# Fitting a minibinder to a bacterial HxlR-type helix-turn-helix protein

A phenylalanine set among arginines was the most distinctive residue of the chosen site on this bacterial HxlR-type helix-turn-helix domain protein. The site also took in strand residues and a loop of valine and proline. All structures and outcomes here were computed rather than measured, so the binding effects may be mistaken.

Target sequence: MSRPRAKLTNTFPGCPVESALSFIDGKWKGVILYHLMSEGVLRFNELRRRLPSVTPRMLTRQLRELEEAALLSRTVFPVVPPRVDYALTARGESLKPVIMALKAWGDENVLCDGDSMTLKPLESRSRPELKGA

Starting binder, 92 residues: SKKKVYSKKEEAKFLKLKKKLLKKSFKLLKQMLEQGGSKWTEEKIVEEIMGYVMENNPDLDDDQNKRVKKGLLKKMKKNKKELDEIAEAADQ

Predicted structure:
Amino acid sequence: MSRPRAKLTNTFPGCPVESALSFIDGKWKGVILYHLMSEGVLRFNELRRRLPSVTPRMLTRQLRELEEAALLSRTVFPVVPPRVDYALTARGESLKPVIMALKAWGDENVLCDGDSMTLKPLESRSRPELKGA
Amino acid sequence: SKKKVYSKKEEAKFLKLKKKLLKKSFKLLKQMLEQGGSKWTEEKIVEEIMGYVMENNPDLDDDQNKRVKKGLLKKMKKNKKELDEIAEAADQ
């Protein structure tokens, strides 16, 4: 079934959430953006060190996709070896509230036990209407 | 599980690329020493060059990158006298 084209006023109800997620989806894009937000400018090896389970191939692919989406910029300086800096664009910076909300939710709800990540038990306090949501 | 299965075509293509990358990397290594002398330790040189290689060759897998790094280390060891002389001259 073809995707609906925008009628004069509407295209895809619910689409903005799906669309936004497509730009930061997967294991690595959100974390890359987070590190650039935190540190400003990073080189490839500096990102690799902050993401120790990422392979070089995967990191390069993620950076390319983020650059193609205009969420980060890649700047080459003519030194030896060529220095390449990655930094957020203005549009990439606009994702900061989203990334920080994800971090806040993770901090509140996820237990990291070295090898695994599980959800924390809900608090025992009475908040019945919130539990039903 | 780890698997190192390459077709004959894939292996031949990689070996050709590896030769080219090592030639480039060694030229770059000499330039680094010419400009920075003994400020460049072996560990720093390998780190910088391999970062450059990996970033510019995204289709290489982990095994292929390890093989390039190993080749670079071999080339550095084989040419240690020349490299030490370059670094010493640059320190003057």

The binder's first helix lay against target Val80 and Pro81, while its second reached from target Arg43, Phe44 and Asn45 to the strand residues Arg74, Val84 and Tyr86. Each step introduced paired mutations into the parent sequence, meaning the best design up to that point. Mutated positions always belong to the binder.

## Step 1. Positions 28 and 48

Tyrosine in place of Leu28, with asparagine in place of Glu48, was predicted to impair binding. In the parent sequence, Leu28 rested on target Pro81 and Glu48 formed a salt bridge with target Arg43. The variant could not be placed reliably on the target. Losing the charge pair may have mattered, but the mutations could not be judged separately.

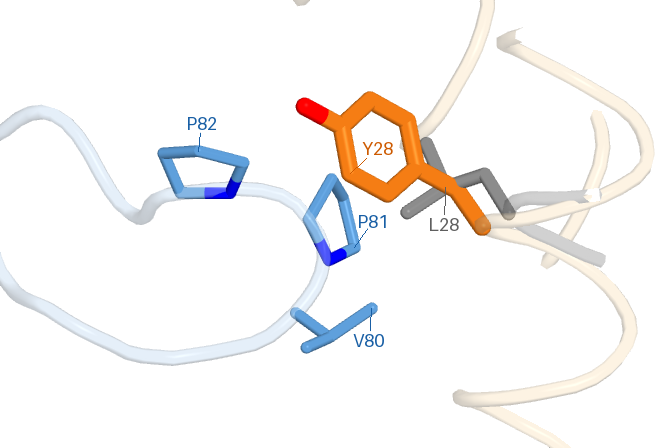
Tyrosine in place of Leu28 near target Val80, Pro81 and Pro82, with the old side chain gray, the new one orange and target residues blue. In every panel, a dashed line is a polar contact in that particular model; a bond that most other predictions lack is treated as absent in the text.

## Step 2. Positions 32 and 47

With phenylalanine in place of Met32 and glutamine in place of Glu47, computed binding went down sharply. Met32 had covered target Val80 and Pro81, while Glu47 made a backbone hydrogen bond to target Asn45 and a salt bridge with Arg49. No dependable model of the complex emerged. A rigid ring may have fitted the loop less well than flexible methionine.

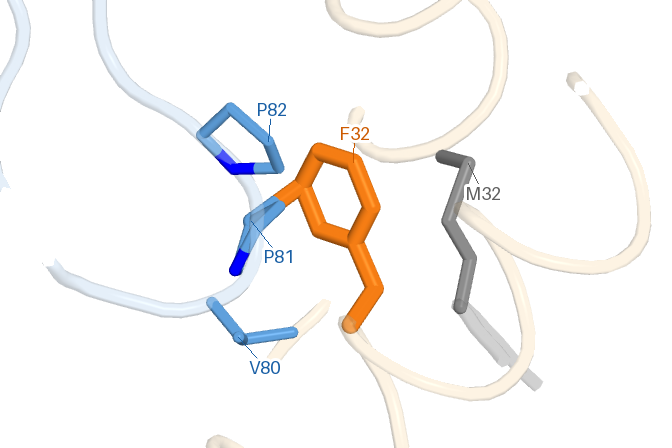
Phenylalanine in place of Met32, beside target Val80, Pro81 and Pro82.

## Step 3. Positions 51 and 65

A variant with tyrosine in place of Gly51 and arginine in place of Asn65 ranked far lower. Gly51 had only grazed target Phe44 and Asn45, as Asn65 had target Pro56. The new binding geometry was uncertain. A glycine facing the target may leave little room for a ring, and an added arginine could be repelled by this arginine-rich surface.

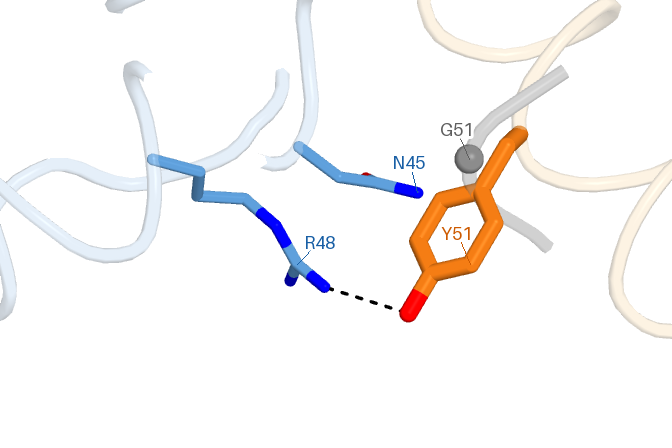
Tyrosine in place of Gly51, with target Asn45 and Arg48.

## Step 4. Positions 28 and 48

Predicted binding was greatly reduced by glycine in place of Leu28 and tyrosine in place of Glu48. These mutations removed the side chain that met target Pro81 and the charge that paired with target Arg43. Glycine also tends to destabilize helices. Any of these effects could have contributed, since no convincing arrangement of the chains was found.

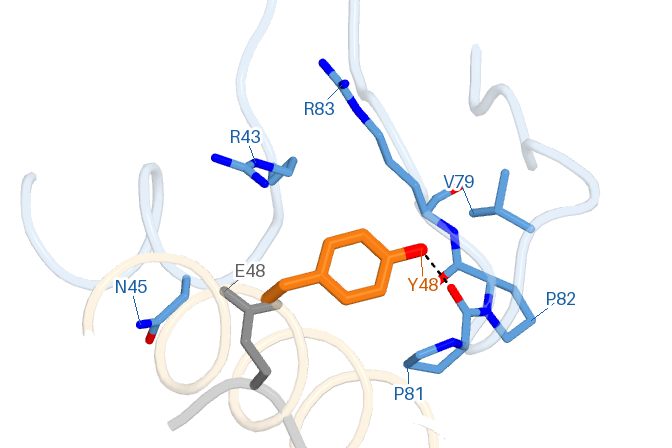
Tyrosine in place of Glu48, near target Arg43, Asn45 and the stretch from Val79 to Arg83.

## Step 5. Positions 35 and 62

Tyrosine in place of Gln35, together with tyrosine in place of Asp62, was predicted to impair binding severely. Gln35 had leaned on target Val80, and Asp62, in the third helix, had brushed target Thr55 and Pro56. The variant's position was unresolved, and these modest original contacts did not explain so large a loss.

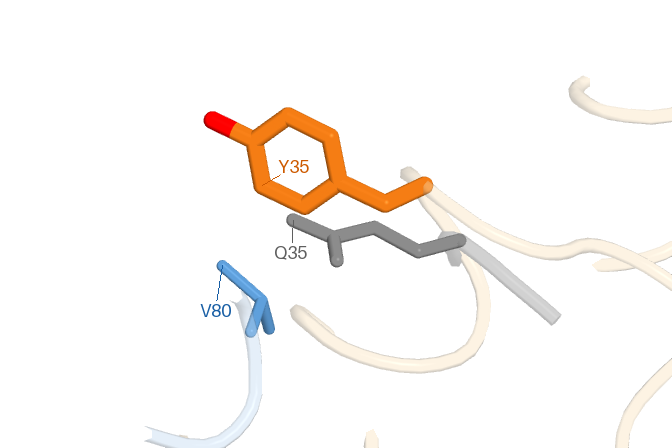
Tyrosine in place of Gln35, next to target Val80.

## Step 6. Positions 54 and 84

Alanine in place of Met54 and glutamate in place of Asp84 left predicted binding essentially unchanged. The methionine had reached target Arg48 and Pro56, whereas the short alanine sat against target Phe44. Binder position 84 made no lasting contact with either side chain. The long methionine therefore seemed dispensable, and the design was not kept.

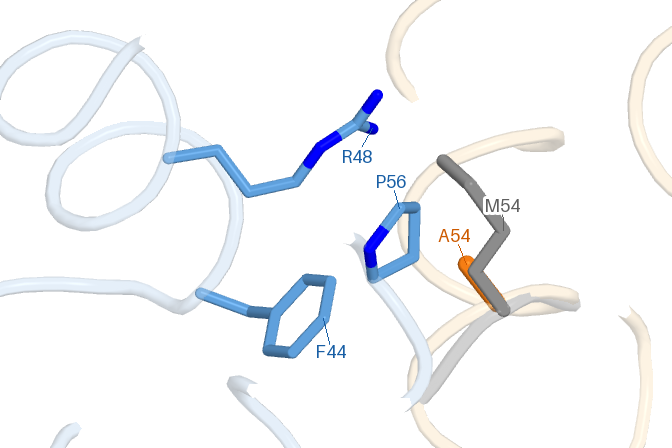
Alanine in place of Met54, among target Phe44, Arg48 and Pro56.

## Step 7. Positions 47 and 55

Computed binding fell steeply with phenylalanine in place of Glu47 and lysine in place of Glu55. Glu47 had paired with target Arg49. Glu55 had lain against target Phe44, Val84 and Tyr86, hydrogen bonding to that tyrosine and forming a salt bridge with Arg74. Although the variant gave no trustworthy complex, removing both acids and putting a positive charge near target Arg74 was a plausible cause.

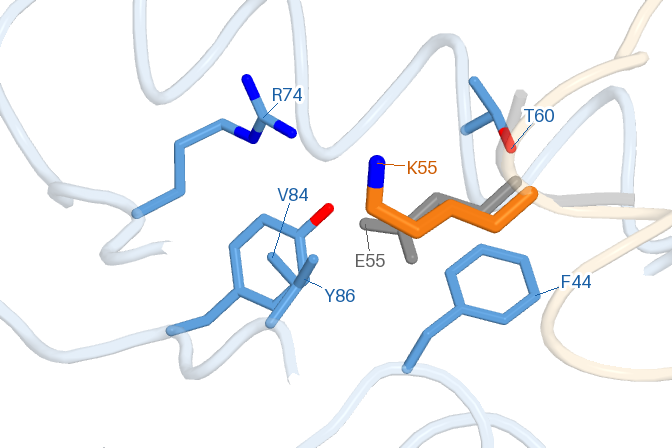
Lysine in place of Glu55, with target Phe44, Thr60, Arg74, Val84 and Tyr86.

## Step 8. Positions 28 and 35

The design with phenylalanine in place of Leu28 and methionine in place of Gln35 ranked about level with the parent sequence. Phe28 spread across target Val80, Pro81 and Pro82, where leucine had met only Pro81, but Met35 lost the glutamine's hold on target Val80. Aromatic rings often stack well on proline, so a gain may have offset a loss. The starting design remained the parent sequence.

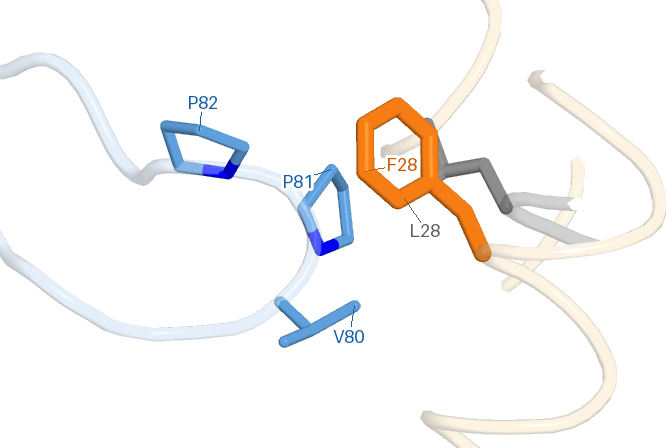
Phenylalanine in place of Leu28, beside target Val80, Pro81 and Pro82.

## Step 9. Positions 51 and 58

Arginine in place of Gly51, with glutamate in place of Pro58, greatly reduced predicted binding. Gly51 had been close to target Phe44 and Asn45, and Pro58, in the loop after the second helix, had rested on target Thr60. The model could not settle on a placement. As in step 3, a large residue at position 51 may have crowded the interface, though losing proline could also have loosened the loop.

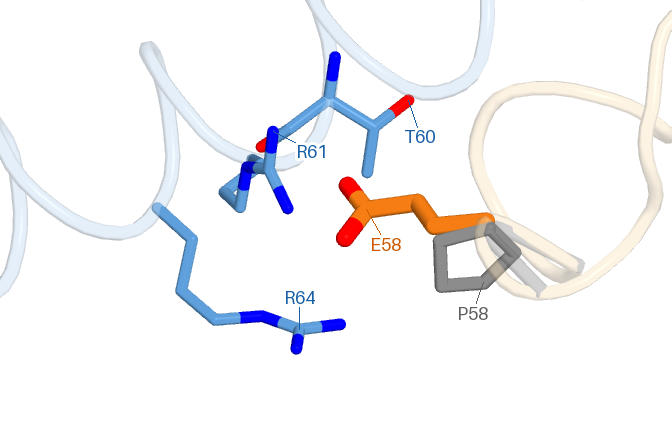
Glutamate in place of Pro58, overlaid on the parent's pose near target Thr60, Arg61 and Arg64.

## Step 10. Positions 35 and 47

With aspartate in place of Gln35 and asparagine in place of Glu47, the design ranked lower. The original residues had touched target Val80 and bridged to target Arg49, respectively, and their replacements could not be located with confidence. Both new side chains were shorter and less favorable to a helix, which may have unsettled the binding face.

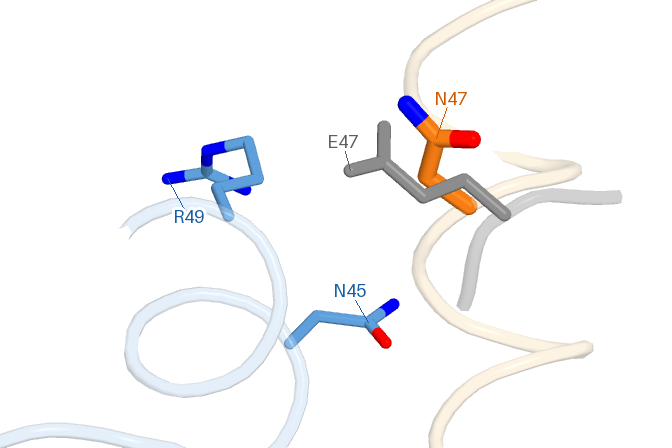
Asparagine in place of Glu47, with target Asn45 and Arg49.

## Step 11. Positions 52 and 55

Predicted binding hardly moved with threonine in place of Tyr52 and glutamine in place of Glu55. Thr52 no longer reached target Pro82. Gln55 stayed against target Phe44 but gave up the glutamate's contacts with Arg74, Val84 and Tyr86. The contacts did not explain why these losses cost so little, but the salt bridge appeared not to be essential. Neither mutation was carried forward.

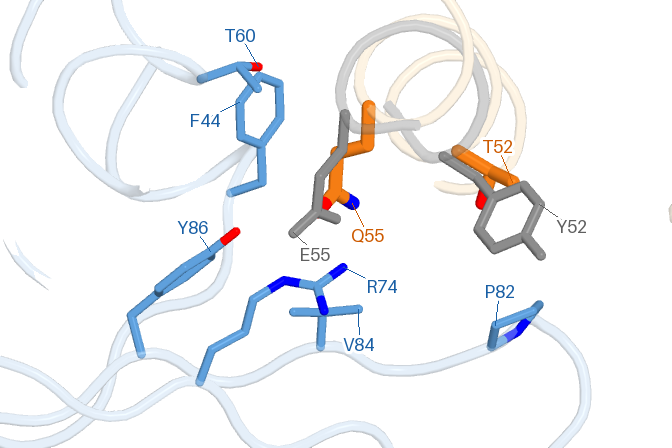
Glutamine in place of Glu55 and threonine in place of Tyr52, near target Phe44, Arg74, Pro82, Val84 and Tyr86.

## Step 12. Positions 48 and 62

Aspartate in place of Glu48 and leucine in place of Asp62 were predicted to impair binding. Aspartate kept the charge that had paired with target Arg43 but had less reach, while leucine removed a polar group near target Thr55 and Pro56. Without a reliable structure, neither explanation could be preferred.

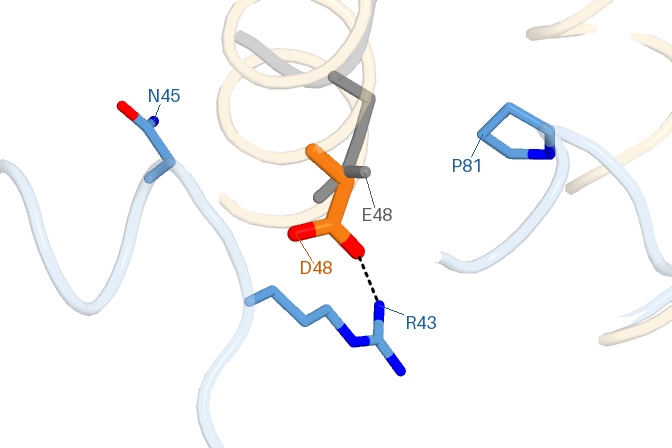
Aspartate in place of Glu48, with target Arg43, Asn45 and Pro81.

## Step 13. Positions 47 and 61

Leucine in place of Glu47, with glutamine in place of Asp61, was predicted to improve binding. Leu47 gave up the salt bridge with target Arg49 but kept the backbone hydrogen bond to Asn45 and now nestled against that residue. Gln61 just reached target Arg57, whereas aspartate had made no steady contact.

Elsewhere, binder Leu28 gained contact with target Pro82, and binder Trp40 with Pro81. Closer nonpolar packing may have outweighed the lost charge pair. This design became the parent sequence.

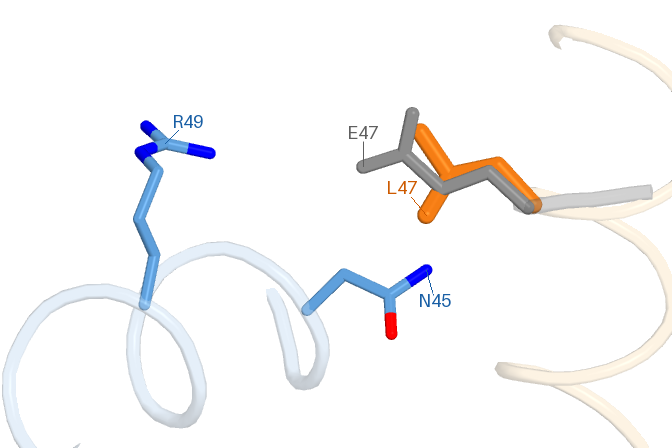
Leucine in place of Glu47, beside target Asn45 and Arg49.

## Step 14. Positions 54 and 65

Computed binding went up with alanine in place of Met54 and tyrosine in place of Asn65. Methionine had touched target Phe44, Arg48 and Pro56. Alanine kept Phe44 and made a backbone hydrogen bond to target Thr60. Tyr65 lay on target Pro56, which asparagine had only skimmed, and hydrogen bonded to Arg48. Binder Asp62 gained a hydrogen bond to target Thr55, while binder Pro58 left Thr60.

The tyrosine thus took over the methionine's former partners. Since Ala54 had brought no evident gain in step 6, it may have served here by making room for the ring. Both mutations were carried forward.

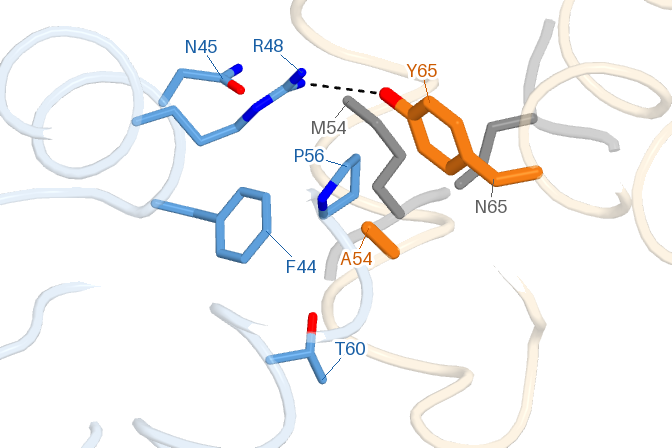
Alanine in place of Met54 and tyrosine in place of Asn65, among target Phe44, Asn45, Arg48, Pro56 and Thr60.

## Step 15. Positions 28 and 62

A variant carrying isoleucine in place of Leu28 and asparagine in place of Asp62 ranked far lower. Leucine had covered target Pro81 and Pro82, but isoleucine only grazed Val80 and Pro81. Asp62 had hydrogen bonded to target Thr55 and the backbone of Arg57, whereas asparagine held no steady contact. Binder Gln35 and Gln61 also slipped from target Val80 and Arg57, respectively.

A carboxylate is well suited to accepting hydrogen bonds at the start of a target helix, so the neutral amide may have been a costly substitute.

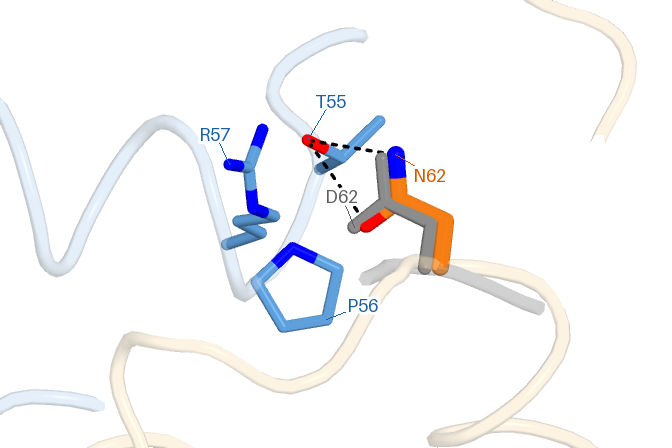
Asparagine in place of Asp62, near target Thr55, Pro56 and Arg57.

## Step 16. Positions 55 and 65

Predicted binding was reduced with leucine in place of Glu55 and phenylalanine in place of Tyr65. Leu55 kept target Phe44, Val84 and the backbone hydrogen bond to Arg64, and added contact with Tyr86, but lost the salt bridge to Arg74. Phe65 still lay on target Pro56 but lacked the hydroxyl that had bonded to Arg48. With the packing preserved, the lost polar interactions were the likelier cause.

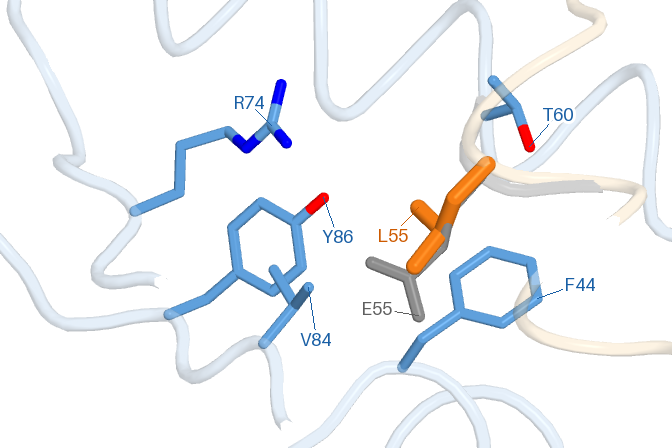
Leucine in place of Glu55, with target Phe44, Thr60, Arg74, Val84 and Tyr86.

## Step 17. Positions 28 and 55

Alanine in place of Leu28 and aspartate in place of Glu55 left computed binding about where it was. Ala28 lost target Pro81 and Pro82 and only brushed Val80. Asp55 kept the glutamate's contacts, including the salt bridge with target Arg74, and added packing and a hydrogen bond with Tyr86. Binder Gln31 and Tyr52 gained target Val80 and Val84, respectively, while binder Gln35 and Trp40 left the target loop.

The parent sequence was retained. The tolerance of alanine here suggested that position 62 had mattered more than position 28 in step 15.

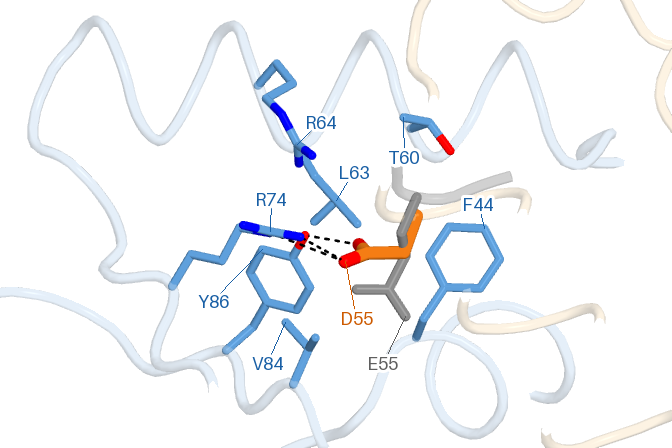
Aspartate in place of Glu55, near target Phe44, Arg64, Arg74, Val84 and Tyr86.

## Step 18. Positions 52 and 55

With leucine in place of Tyr52 and glutamine in place of Glu55, predicted binding improved. Leu52 held target Pro82 as tyrosine had. Gln55 lost target Arg74 and Val84, kept Phe44 and the backbone hydrogen bond to Arg64, and gained packing and a hydrogen bond with Tyr86.

Gln55 had given no gain in step 11, where its partner was Thr52 and the parent sequence differed. The benefit may therefore have depended on keeping nonpolar contact with target Pro82 or on the intervening mutations. This design became the parent sequence.

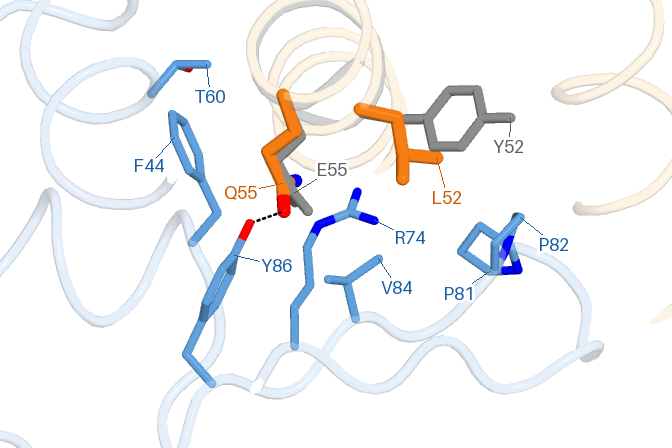
Glutamine in place of Glu55 and leucine in place of Tyr52, near target Phe44, Arg74, Pro82, Val84 and Tyr86.

## Step 19. Positions 48 and 56

Methionine in place of Glu48, with phenylalanine in place of Asn56, lowered computed binding. Met48 lay on target Pro81, just as glutamate had in the parent sequence. Phe56 reached target Val76 and Val84, whereas asparagine had lightly touched Arg64 and Arg74. The added packing did not explain the decline, though losing a negative charge near the target's arginines may have contributed.

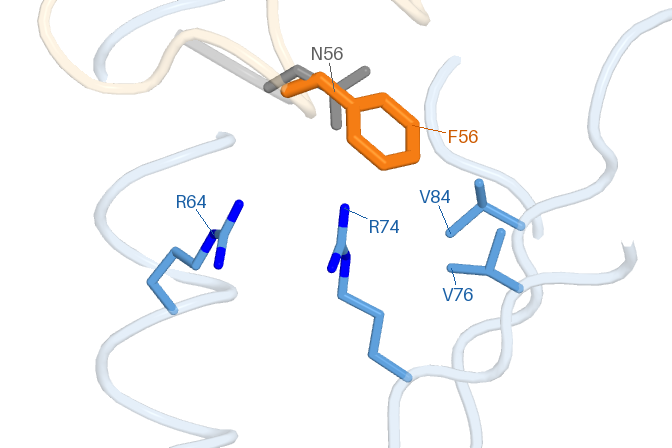
Phenylalanine in place of Asn56, with target Arg64, Arg74, Val76 and Val84.

## What the target wants from a binder

The best design was that of step 18, which carried Leu47, Leu52, Ala54, Gln55, Gln61 and Tyr65. It ranked far higher than the start, and its interface was predicted with confidence.

Final binder: SKKKVYSKKEEAKFLKLKKKLLKKSFKLLKQMLEQGGSKWTEEKIVLEIMGLVAQNNPDLQDDQYKRVKKGLLKKMKKNKKELDEIAEAADQ

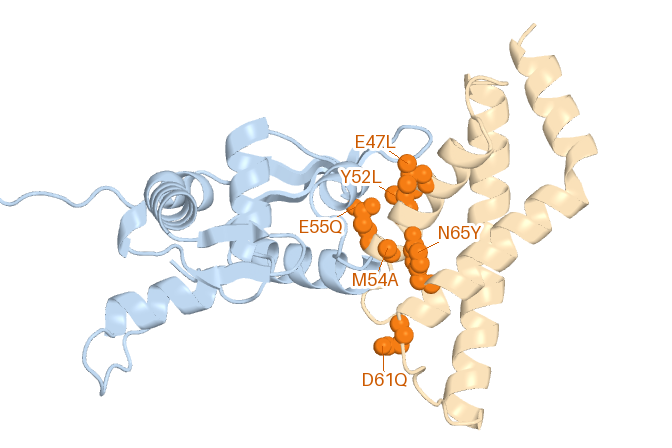
The final complex, with the target pale blue, the binder pale orange and side chains that differ from the start as orange spheres.

The predictions favored nonpolar cover for the target loop from Val80 to Pro82, supplied by binder Leu28, Met32, Trp40 and Leu52, with help from Gln35 and Glu48. In the middle of the site, they favored leucine at binder position 47 against target Asn45 and a small residue at 54 against Phe44. Position 55 suited a polar side chain able to lie on target Phe44 and hydrogen bond to Tyr86, with no strict need for a charge.

In the third helix, the predictions favored Tyr65, with its ring on target Pro56 and its hydroxyl at Arg48, and Asp62, bonded to target Thr55 and the Arg57 backbone. In the preceding loop, binder Pro58, Asp59 and Gln61 met target Arg64, Arg61 and Arg57, respectively.

Because mutations came in pairs, the cautions remained inferences. The predictions argued against large side chains at binder position 51, added positive charge facing the target's arginines, and replacing binder Glu48 or Asp62, since every design that did any of these ranked lower.